Target: DNA-binding transcriptional regulator, MarR family, from Eubacteriales

Target sequence: MNYNKEMNKTNVEFGDMPPQAFLLGLLSAFDNRYQAAADEYLKEITWKQFFAIICINLCKEAPTINELSDVMGSSHQNVKQILLRLEKKGFIATFEDEKDKRKQRIYVTDAARNFLETNDNNGQQSQYVIGRIFEGIDEKSLMTTIQTIMKMERNLNEL

Starting binder sequence: SREEFRRRQARIMFEIFAEYFRELGASEEEIEELRELFRRLRGDEEWRELFEYLLKHGDSTHAAAAAGARAFEKL

Folding the sequences together gives this model.
């Protein structure tokens, strides 16, 4: 068996990529594909819009756009675009902060809360998709992956 | 059962977050506070308490991970 001979030139292009670069490419591609799949089973809103609603609803006090951007890991500009679309759908509203009128604060509406409760009851397609994505992955591998990504996120956030 | 499933998910999440908190130098008191927050997870109010704690005592990475878990639970 002569791996060196068979892998000489192609291994430089395919096998010499550092694992870090390979992982970052996979994360980008996976994220795009998952968002497309989730957009399809969510139907009424996109995955990014759904995630924004979840993040806003988790905040004890109505977050500012900067606070929401930080939690979502998305630029202020991207978050504003998501919020504009959600506002058009009646899922969020904004108001000026009483202490600093230059800051806008965001709350979810009753329409968004109803959507979240209804989605829980009709989530068979989402459950199917999620189950298929994680099929064949054992708990240990999943736990290690989660911990690794959390460390990567923290390292990135400290730049 | 639904209750058994919920307890198992909360325990798994606690184990993940606690290990990370310890790596960041969290005290045993902070770990115990985190344990209680995960033990009490039920609905929106308890999730908001956890989220607030993670934003204050952790960082945006912890909060984002919790938001992801909540999003999955809502699916």
């Amino acid at each position: 068996m002569n791996y060196n001979k068979e892998m000489n030139k192609t291994n430089v292009e395919f096998g010499d990529m550092p694992p870090q670069a390979f992982l970052l490419g996979l994360l980008s591609a996976f994220d795009n594909r998952y968002q497309a799949a989730a957009d399809e089973y969510l139907k009424e809103i996109t995955w990014k819009q759904f995630f924004a609603i979840i993040c806003i609803n988790l905040c004890k006090e109505a977050p500012t756009i900067n606070e929401l951007s930080d939690v979502m890991g998305s630029s202020h500009q991207n978050v504003k675009q998501i919020l504009l679309r959600l506002e058009k759908k009646g899922f969020i509203a904004t108001f000026e902060d009483e202490k600093d009128k230059r800051k806008q604060r965001i709350y979810v509406t009753d329409a968004a809360r109803n959507f979240l409760e209804t989605n829980d009851n009709n989530g068979q397609q989402s459950q199917y998709v999620i189950g298929r994505i994680f099929e064949g992955i054992d708990e240990k591998s999943l736990m290690t992956t989660i911990q690794t990504i959390m460390k990567m996120e923290r390292n990135l956030n400290e730049l | 059962s639904r209750e058994e499933f919920r307890r198992r998910q909360a325990r798994i999440m606690f184990e993940i977050f606690a290990e990370y908190f310890r790596e960041l130098g969290a005290s045993e008191e902070e770990i115990e506070e985190l344990r209680e927050l995960f033990r009490r997870l039920r609905g929106d109010e308890e999730w908001r308490e956890l989220f607030e704690y993670l934003l204050k005592h952790g960082d945006s990475t912890h909060a984002a991970a919790a938001a992801g878990a909540r999003a999955f639970e809502k699916l």

The structures are computed, and so is every outcome: each effect was found by comparing a prediction model's interface scores, with nothing measured in a laboratory.

### Candidate 1: L55→M/A64→M/E73→K

The first candidate changed three residues of the starting binder, the first parent. L55, in helix 3, and E73, in helix 4, had no steady contact with the target. A64, also in helix 4, lay only lightly against the target's F51 and V71. By the score the triple change was far inferior, so the starting design stayed the parent. The model could not place this variant reliably against the target, leaving no new contacts to interpret. Nor can the loss be assigned to any one of the three substitutions.

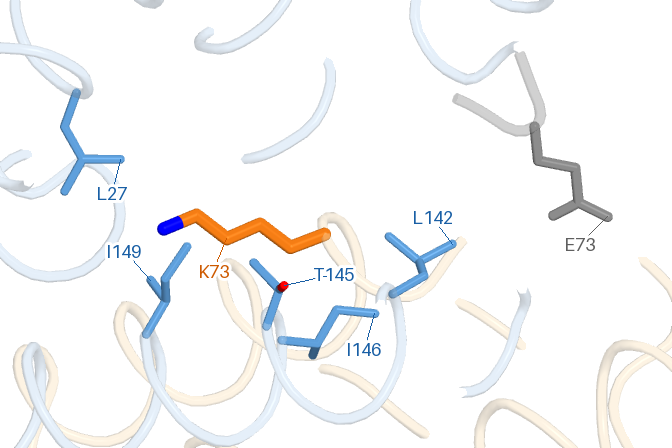
Binder substitution E73→K laid onto the earlier design's pose, with the old side chain in gray, the new one in orange and the target's L27, L142, T145, I146 and I149 in blue. The close-ups each come from a single predicted structure, whose polar contacts are dashed; the text goes by what most predictions agree on, which may be fewer bonds.

### Candidate 2: K74→I

This was a single substitution near the end of helix 4. K74 had rested against the target's I54, a charged side chain beside a nonpolar one. With isoleucine there, computed binding went up, and K74→I was carried into the new parent. I74 now sat against the target's F50. The likely reason is polarity: a nonpolar side chain should suit an aromatic neighbor better than a charged one.

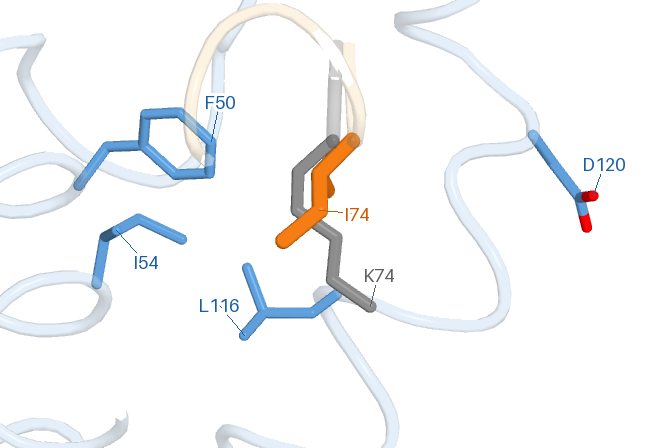
Binder substitution K74→I, with the target's F50, I54, L116 and D120.

### Candidate 3: L24→R/R70→Y/E73→S

In the parent, L24 in helix 1 made slight contact with the target's R154. R70 in helix 4 covered I54 and L58, while E73 touched nothing steadily. The score put this combination below the parent, which was kept. Y70 held the same two target residues as R70 had, but R24 and S73 had no steady contact. Elsewhere, the binder's Y20 lost its hydrogen bond to the backbone of Q147 and its contact with K151, and T61 came away from M150. Those losses fit the lower score, though they don't show which substitution was responsible.

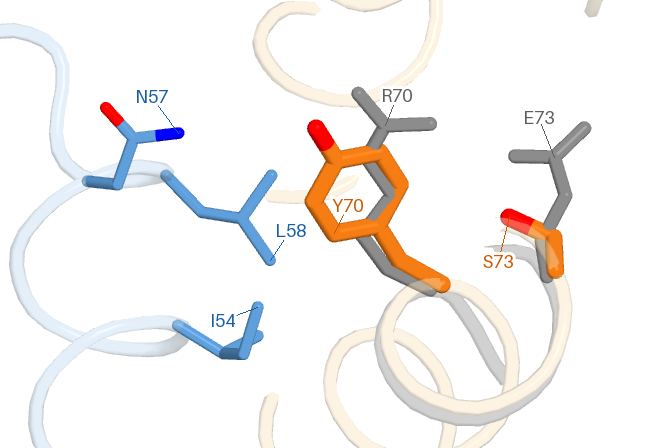
Binder substitutions R70→Y and E73→S, with the target's I54, N57 and L58.

### Candidate 4: I12→Y/E23→R/R48→H

Two of these substitutions were in helix 1. There I12 lay against the target's E139 and M143, and E23 formed a salt bridge with K151. The third was in helix 3, where R48 touched L58 and hydrogen-bonded to N57, both to its side chain and to its backbone. Computed binding fell steeply, and the parent was unchanged. Y12 gained a hydrogen bond to E139 but lost M143; R23 had no steady contact; H48 kept L58 and the backbone of N57 only. Charge probably explains the lost salt bridge, since arginine and K151 are both positive. How much each substitution cost is unknown.

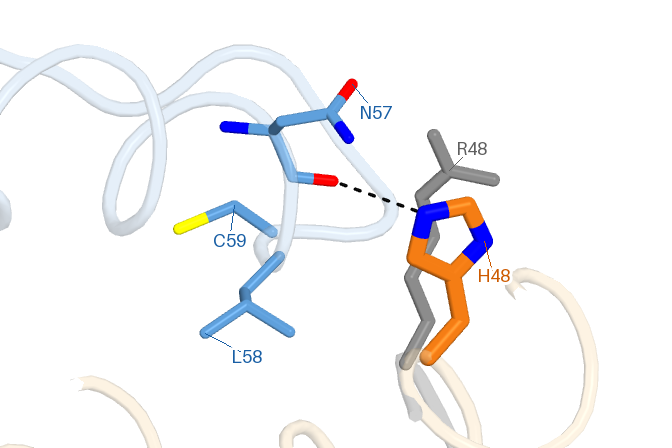
Binder substitution R48→H, with the target's N57, L58 and C59.

### Candidate 5: L24→E/F51→Y/E52→N/A71→Y

L24 still only grazed the target's R154. In helix 3, F51 covered L58, C59 and V71, and E52 made a salt bridge with K60. A71, in helix 4, sat against F50 and I54. This candidate was much inferior by the score, and none of it was kept. Yet it gained contacts: E24 paired with R154, N52 hydrogen-bonded to the backbone of L58 and K60, and Y71 hydrogen-bonded to Y34, Y41 and W47. Y51 lost V71, and Y71 lost I54. Tyrosine is far larger than alanine, so crowding at position 71 is possible, but the contacts don't settle it.

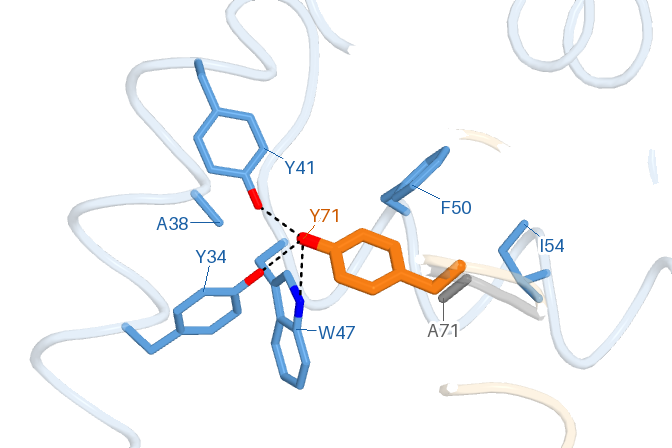
Binder substitution A71→Y, with the target's Y34, A38, Y41, W47, F50 and I54.

### Candidate 6: L24→R/E52→A/A64→G

The parent's L24 and A64 each made only slight contact, with the target's R154 and with F51 and V71 respectively. E52 held its salt bridge with K60. Together the three substitutions were superior by the score, and all were carried forward. R24 now lay against R154 despite their like charges, A52 still touched K60 without the salt bridge, and G64 remained a light contact. The binder's F17 also reached M150, and A67 reached C55. These contacts don't clearly explain the gain, but the E52–K60 salt bridge was evidently not essential in this combination.

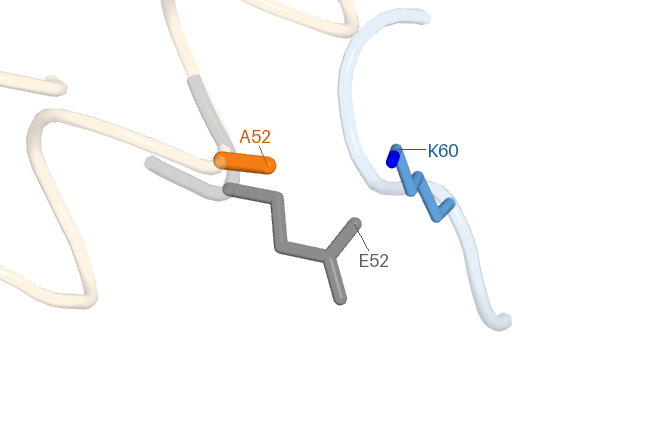
Binder substitution E52→A, with the target's K60.

### Candidate 7: Y53→F/S60→P/E73→S

Y53, in helix 3, had no steady contact with the target. In helix 4, S60 touched D70 and V71 and hydrogen-bonded to the backbone of D70, while E73 shared a backbone-to-backbone hydrogen bond with G123. Computed binding rose again, and all three substitutions entered the new parent. P60 kept D70, F53 still touched nothing steadily, and S73 only grazed G123. Since the listed contacts became fewer, they don't account for the improvement.

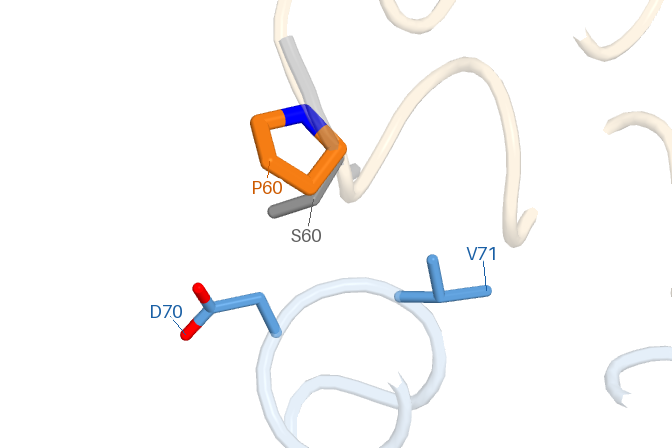
Binder substitution S60→P, with the target's D70 and V71.

### Candidate 8: F51→Q

Position 51 was now changed alone. The parent's F51, in helix 3, covered the target's L58, C59 and V71. Glutamine proved inferior by the score, and F51 stayed. Q51 touched only L58, and new contacts elsewhere, including a hydrogen bond from the binder's D44 to N57, did not make up the difference. A polar side chain is probably a poor match for this largely nonpolar patch.

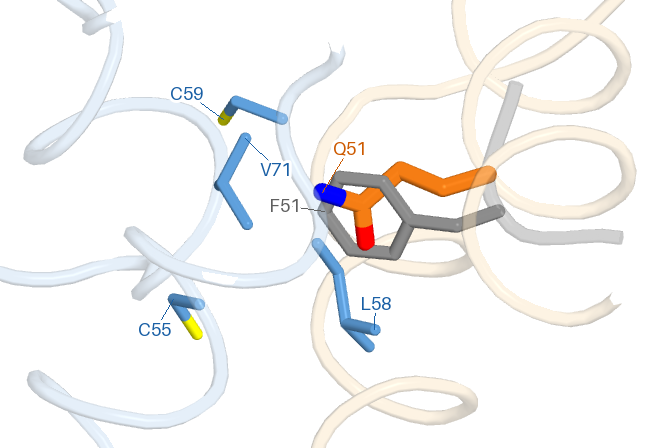
Binder substitution F51→Q, with the target's C55, L58, C59 and V71.

### Candidate 9: F72→L

F72, in helix 4, lay against the target's Y34 and W47, and its backbone hydrogen-bonded to S126. On its own, the substitution left the score essentially where it was, and the parent was retained. L72 preserved all of those contacts and also touched S126 with its side chain. Leucine is smaller but still nonpolar, which may be all this position needs.

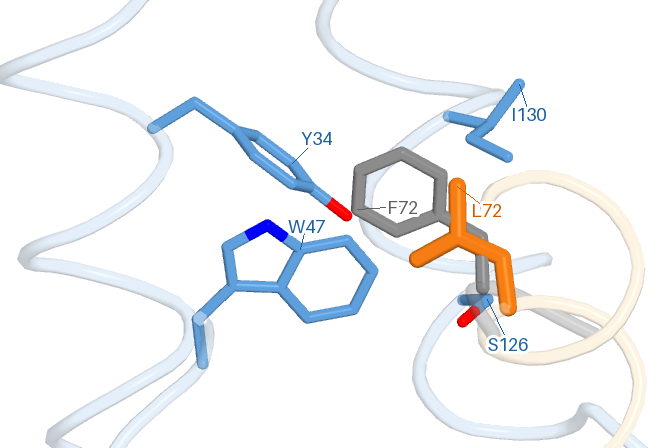
Binder substitution F72→L, with the target's Y34, W47, S126 and I130.

### Candidate 10: P60→D

P60, beside the loop that leads into helix 4, rested against the target's D70. Replacing it with aspartate alone sent computed binding down sharply, and proline was kept. The model gave no reliable placement for this variant, so its contacts cannot be read. A plausible cause is charge: aspartate would put a second negative group near D70.

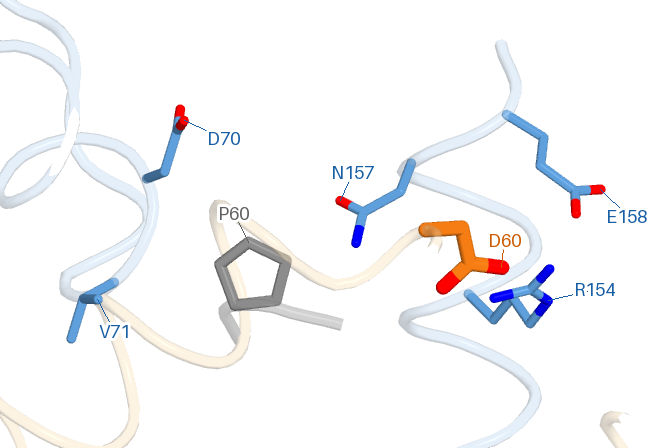
Binder substitution P60→D laid onto the earlier design's pose, with the target's D70, V71, R154, N157 and E158.

### Candidate 11: F17→L/E19→F/A67→K

In helix 1, F17 touched the target's M150 and E19 hydrogen-bonded to Q147. In helix 4, A67 sat against C55. The combination was far below the parent by the score and was dropped. Again there was no dependable pose. Lysine is longer than alanine and charged, so it may fit badly beside C55, but the three effects cannot be separated.

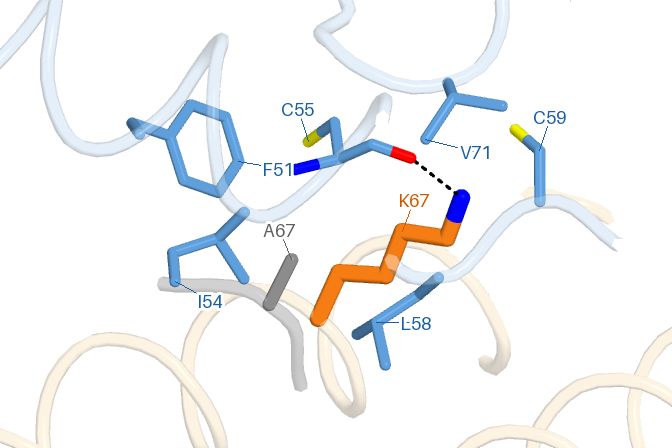
Binder substitution A67→K, with the target's F51, I54, C55, L58, C59 and V71.

### Candidate 12: D44→E/W47→Y/R70→Y/F72→L

D44 and W47, in helix 3, lightly touched the target's N57 and L58 respectively. In helix 4, R70 covered I54 and L58, and F72 held Y34, W47 and S126 as before. The score favored this set over the parent, and all four substitutions were carried forward. E44 formed a hydrogen bond to N57, perhaps helped by glutamate's extra length. Y47, Y70 and L72 kept the contacts of the residues they replaced. R48 lost its bond to the N57 side chain, and R24 moved off R154. F72→L had been neutral alone, so the gain probably came from another substitution or from the combination.

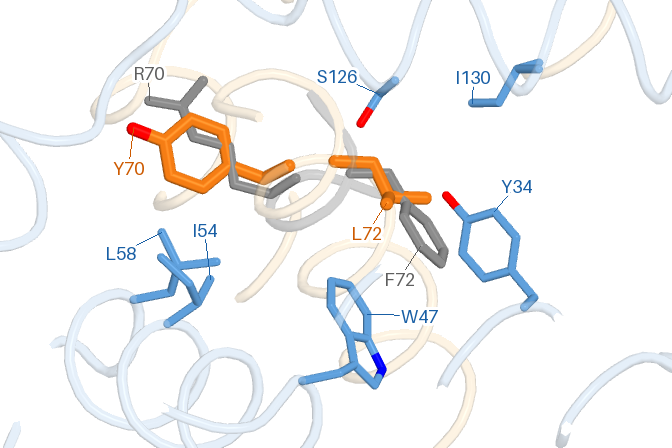
Binder substitutions F72→L and R70→Y, with the target's Y34, W47, I54, L58, S126 and I130.

### Candidate 13: F38→L

F38, in helix 2, made no steady contact with the target. Computed binding was practically unchanged by the substitution, and the parent stayed in place. L38 made no steady contact either, although the binder's E23 gained a salt bridge with R154. A neutral result is unsurprising for one nonpolar residue replacing another away from the interface.

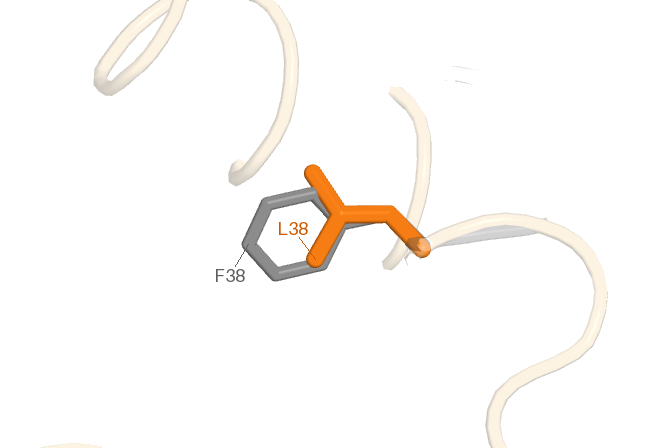
Binder substitution F38→L, with no target residue close enough to be drawn.

### Candidate 14: F17→L/F38→L/H62→A

F17 and H62, in helices 1 and 4, both touched the target's M150, while F38 touched nothing steadily. The candidate scored level with the parent, which was not replaced. L17 kept M150, and A62 only grazed it. The binder's I16 also lost M150, D59 lost a hydrogen bond to N157, and A67 lost C55, while E15 gained M143. Leucine is nonpolar like phenylalanine, which may be why contact at position 17 survived.

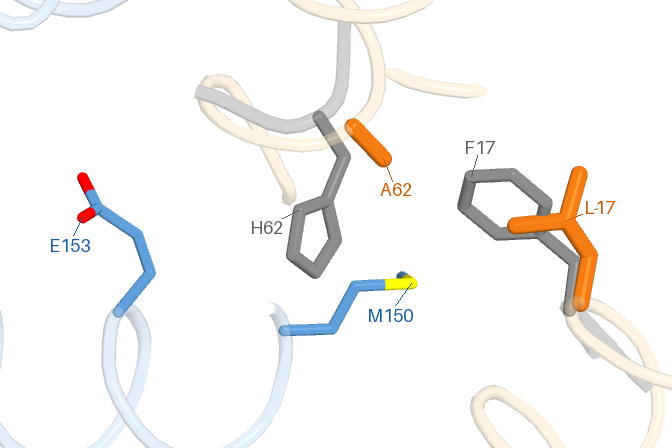
Binder substitutions F17→L and H62→A, with the target's M150 and E153.

### Candidate 15: R24→E/A67→Y/L72→I

R24 sat near the like-charged R154 of the target, A67 touched C55, and L72 held Y34, W47 and S126. By the score this candidate was much inferior, and the parent remained. E24 did form a salt bridge with R154, Y67 spread over C55, L58 and V71, and I72 kept every contact of L72. Meanwhile, the binder's R11 lost its salt bridge with E139, and S73 lost its backbone link to G123. Tyrosine's bulk at position 67 may have disturbed the fit, though no single substitution can be blamed.

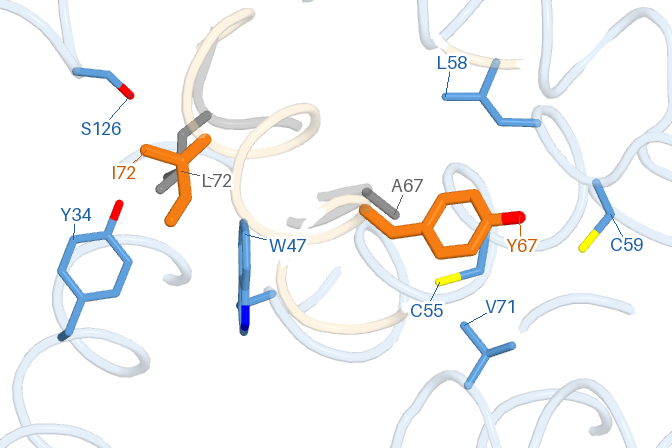
Binder substitutions L72→I and A67→Y, with the target's Y34, W47, C55, L58, C59, V71 and S126.

### Candidate 16: E15→L/E19→P/F51→L

E15 grazed the target's M143, E19 hydrogen-bonded to Q147, and F51 covered L58, C59 and V71. The score barely distinguished this candidate from the parent, which was kept. L15 settled against M143, P19 had no steady contact, and L51 retained only L58. The gain at position 15 may have offset losses elsewhere, but the combination hides the individual effects.

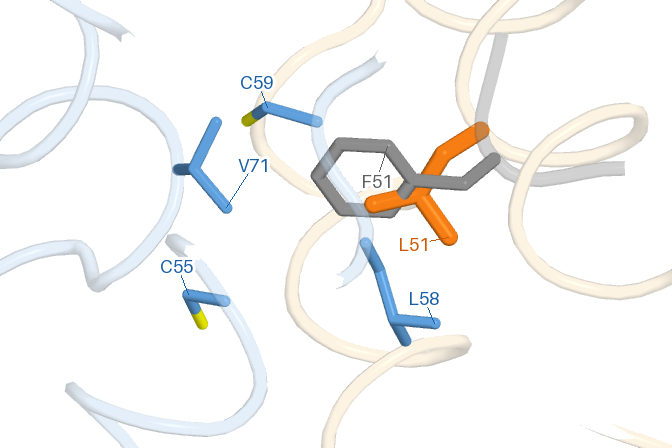
Binder substitution F51→L, with the target's C55, L58, C59 and V71.

### The best design

Candidate 12 finished as the overall best, far superior to the starting design by the score.

Final binder sequence: SREEFRRRQARIMFEIFAEYFRERGASEEEIEELRELFRRLRGEEEYRELFAFLLKHGDPTHAGAAAGAYALSIL

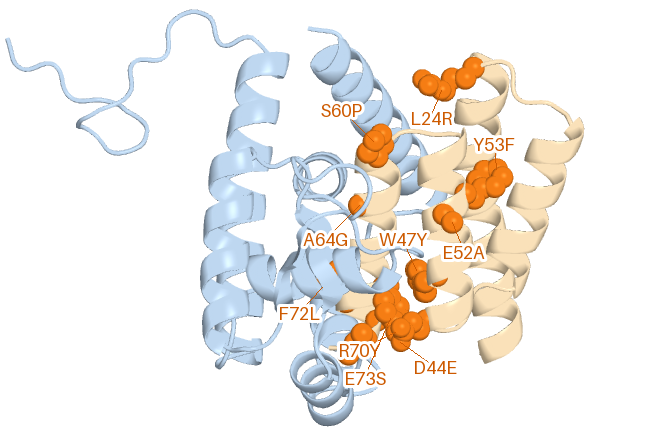
The whole final complex, with the target in pale blue, the binder in pale orange and the side chains that differ from the start as orange spheres.

### What this target wants from a binder

The predictions favor a largely nonpolar interface. In helix 4, position 74 has the clearest support: isoleucine beat lysine there in a single change, beside the target's F50. Position 72 accepts phenylalanine or leucine equally against Y34 and W47. Tyrosine at position 70 covers I54 and L58, but it appeared in both a losing and a winning combination, so its own value is open.

In helix 3, position 51 favors a nonpolar side chain against L58, C59 and V71. Glutamine lost on its own, while leucine was tolerated in company. In helix 1, position 17 can probably be phenylalanine or leucine against M150. I12, I16 and Y20 also line this side, near M143 and M150, but none was tested alone.

Charge needs care. Aspartate at position 60, near D70, is best avoided; proline is the better-supported choice. R8 and R11 pair with E139 in the final model, a sensible match of opposite charges that was never tested directly. A new salt bridge is no guarantee, however: glutamate at position 24 paired with R154 in two combinations, and both scored far worse.

Large side chains at positions 67 and 71 are a risk, since every combination that included one fell sharply, though none isolated the cause. The predictions favor keeping alanine at both.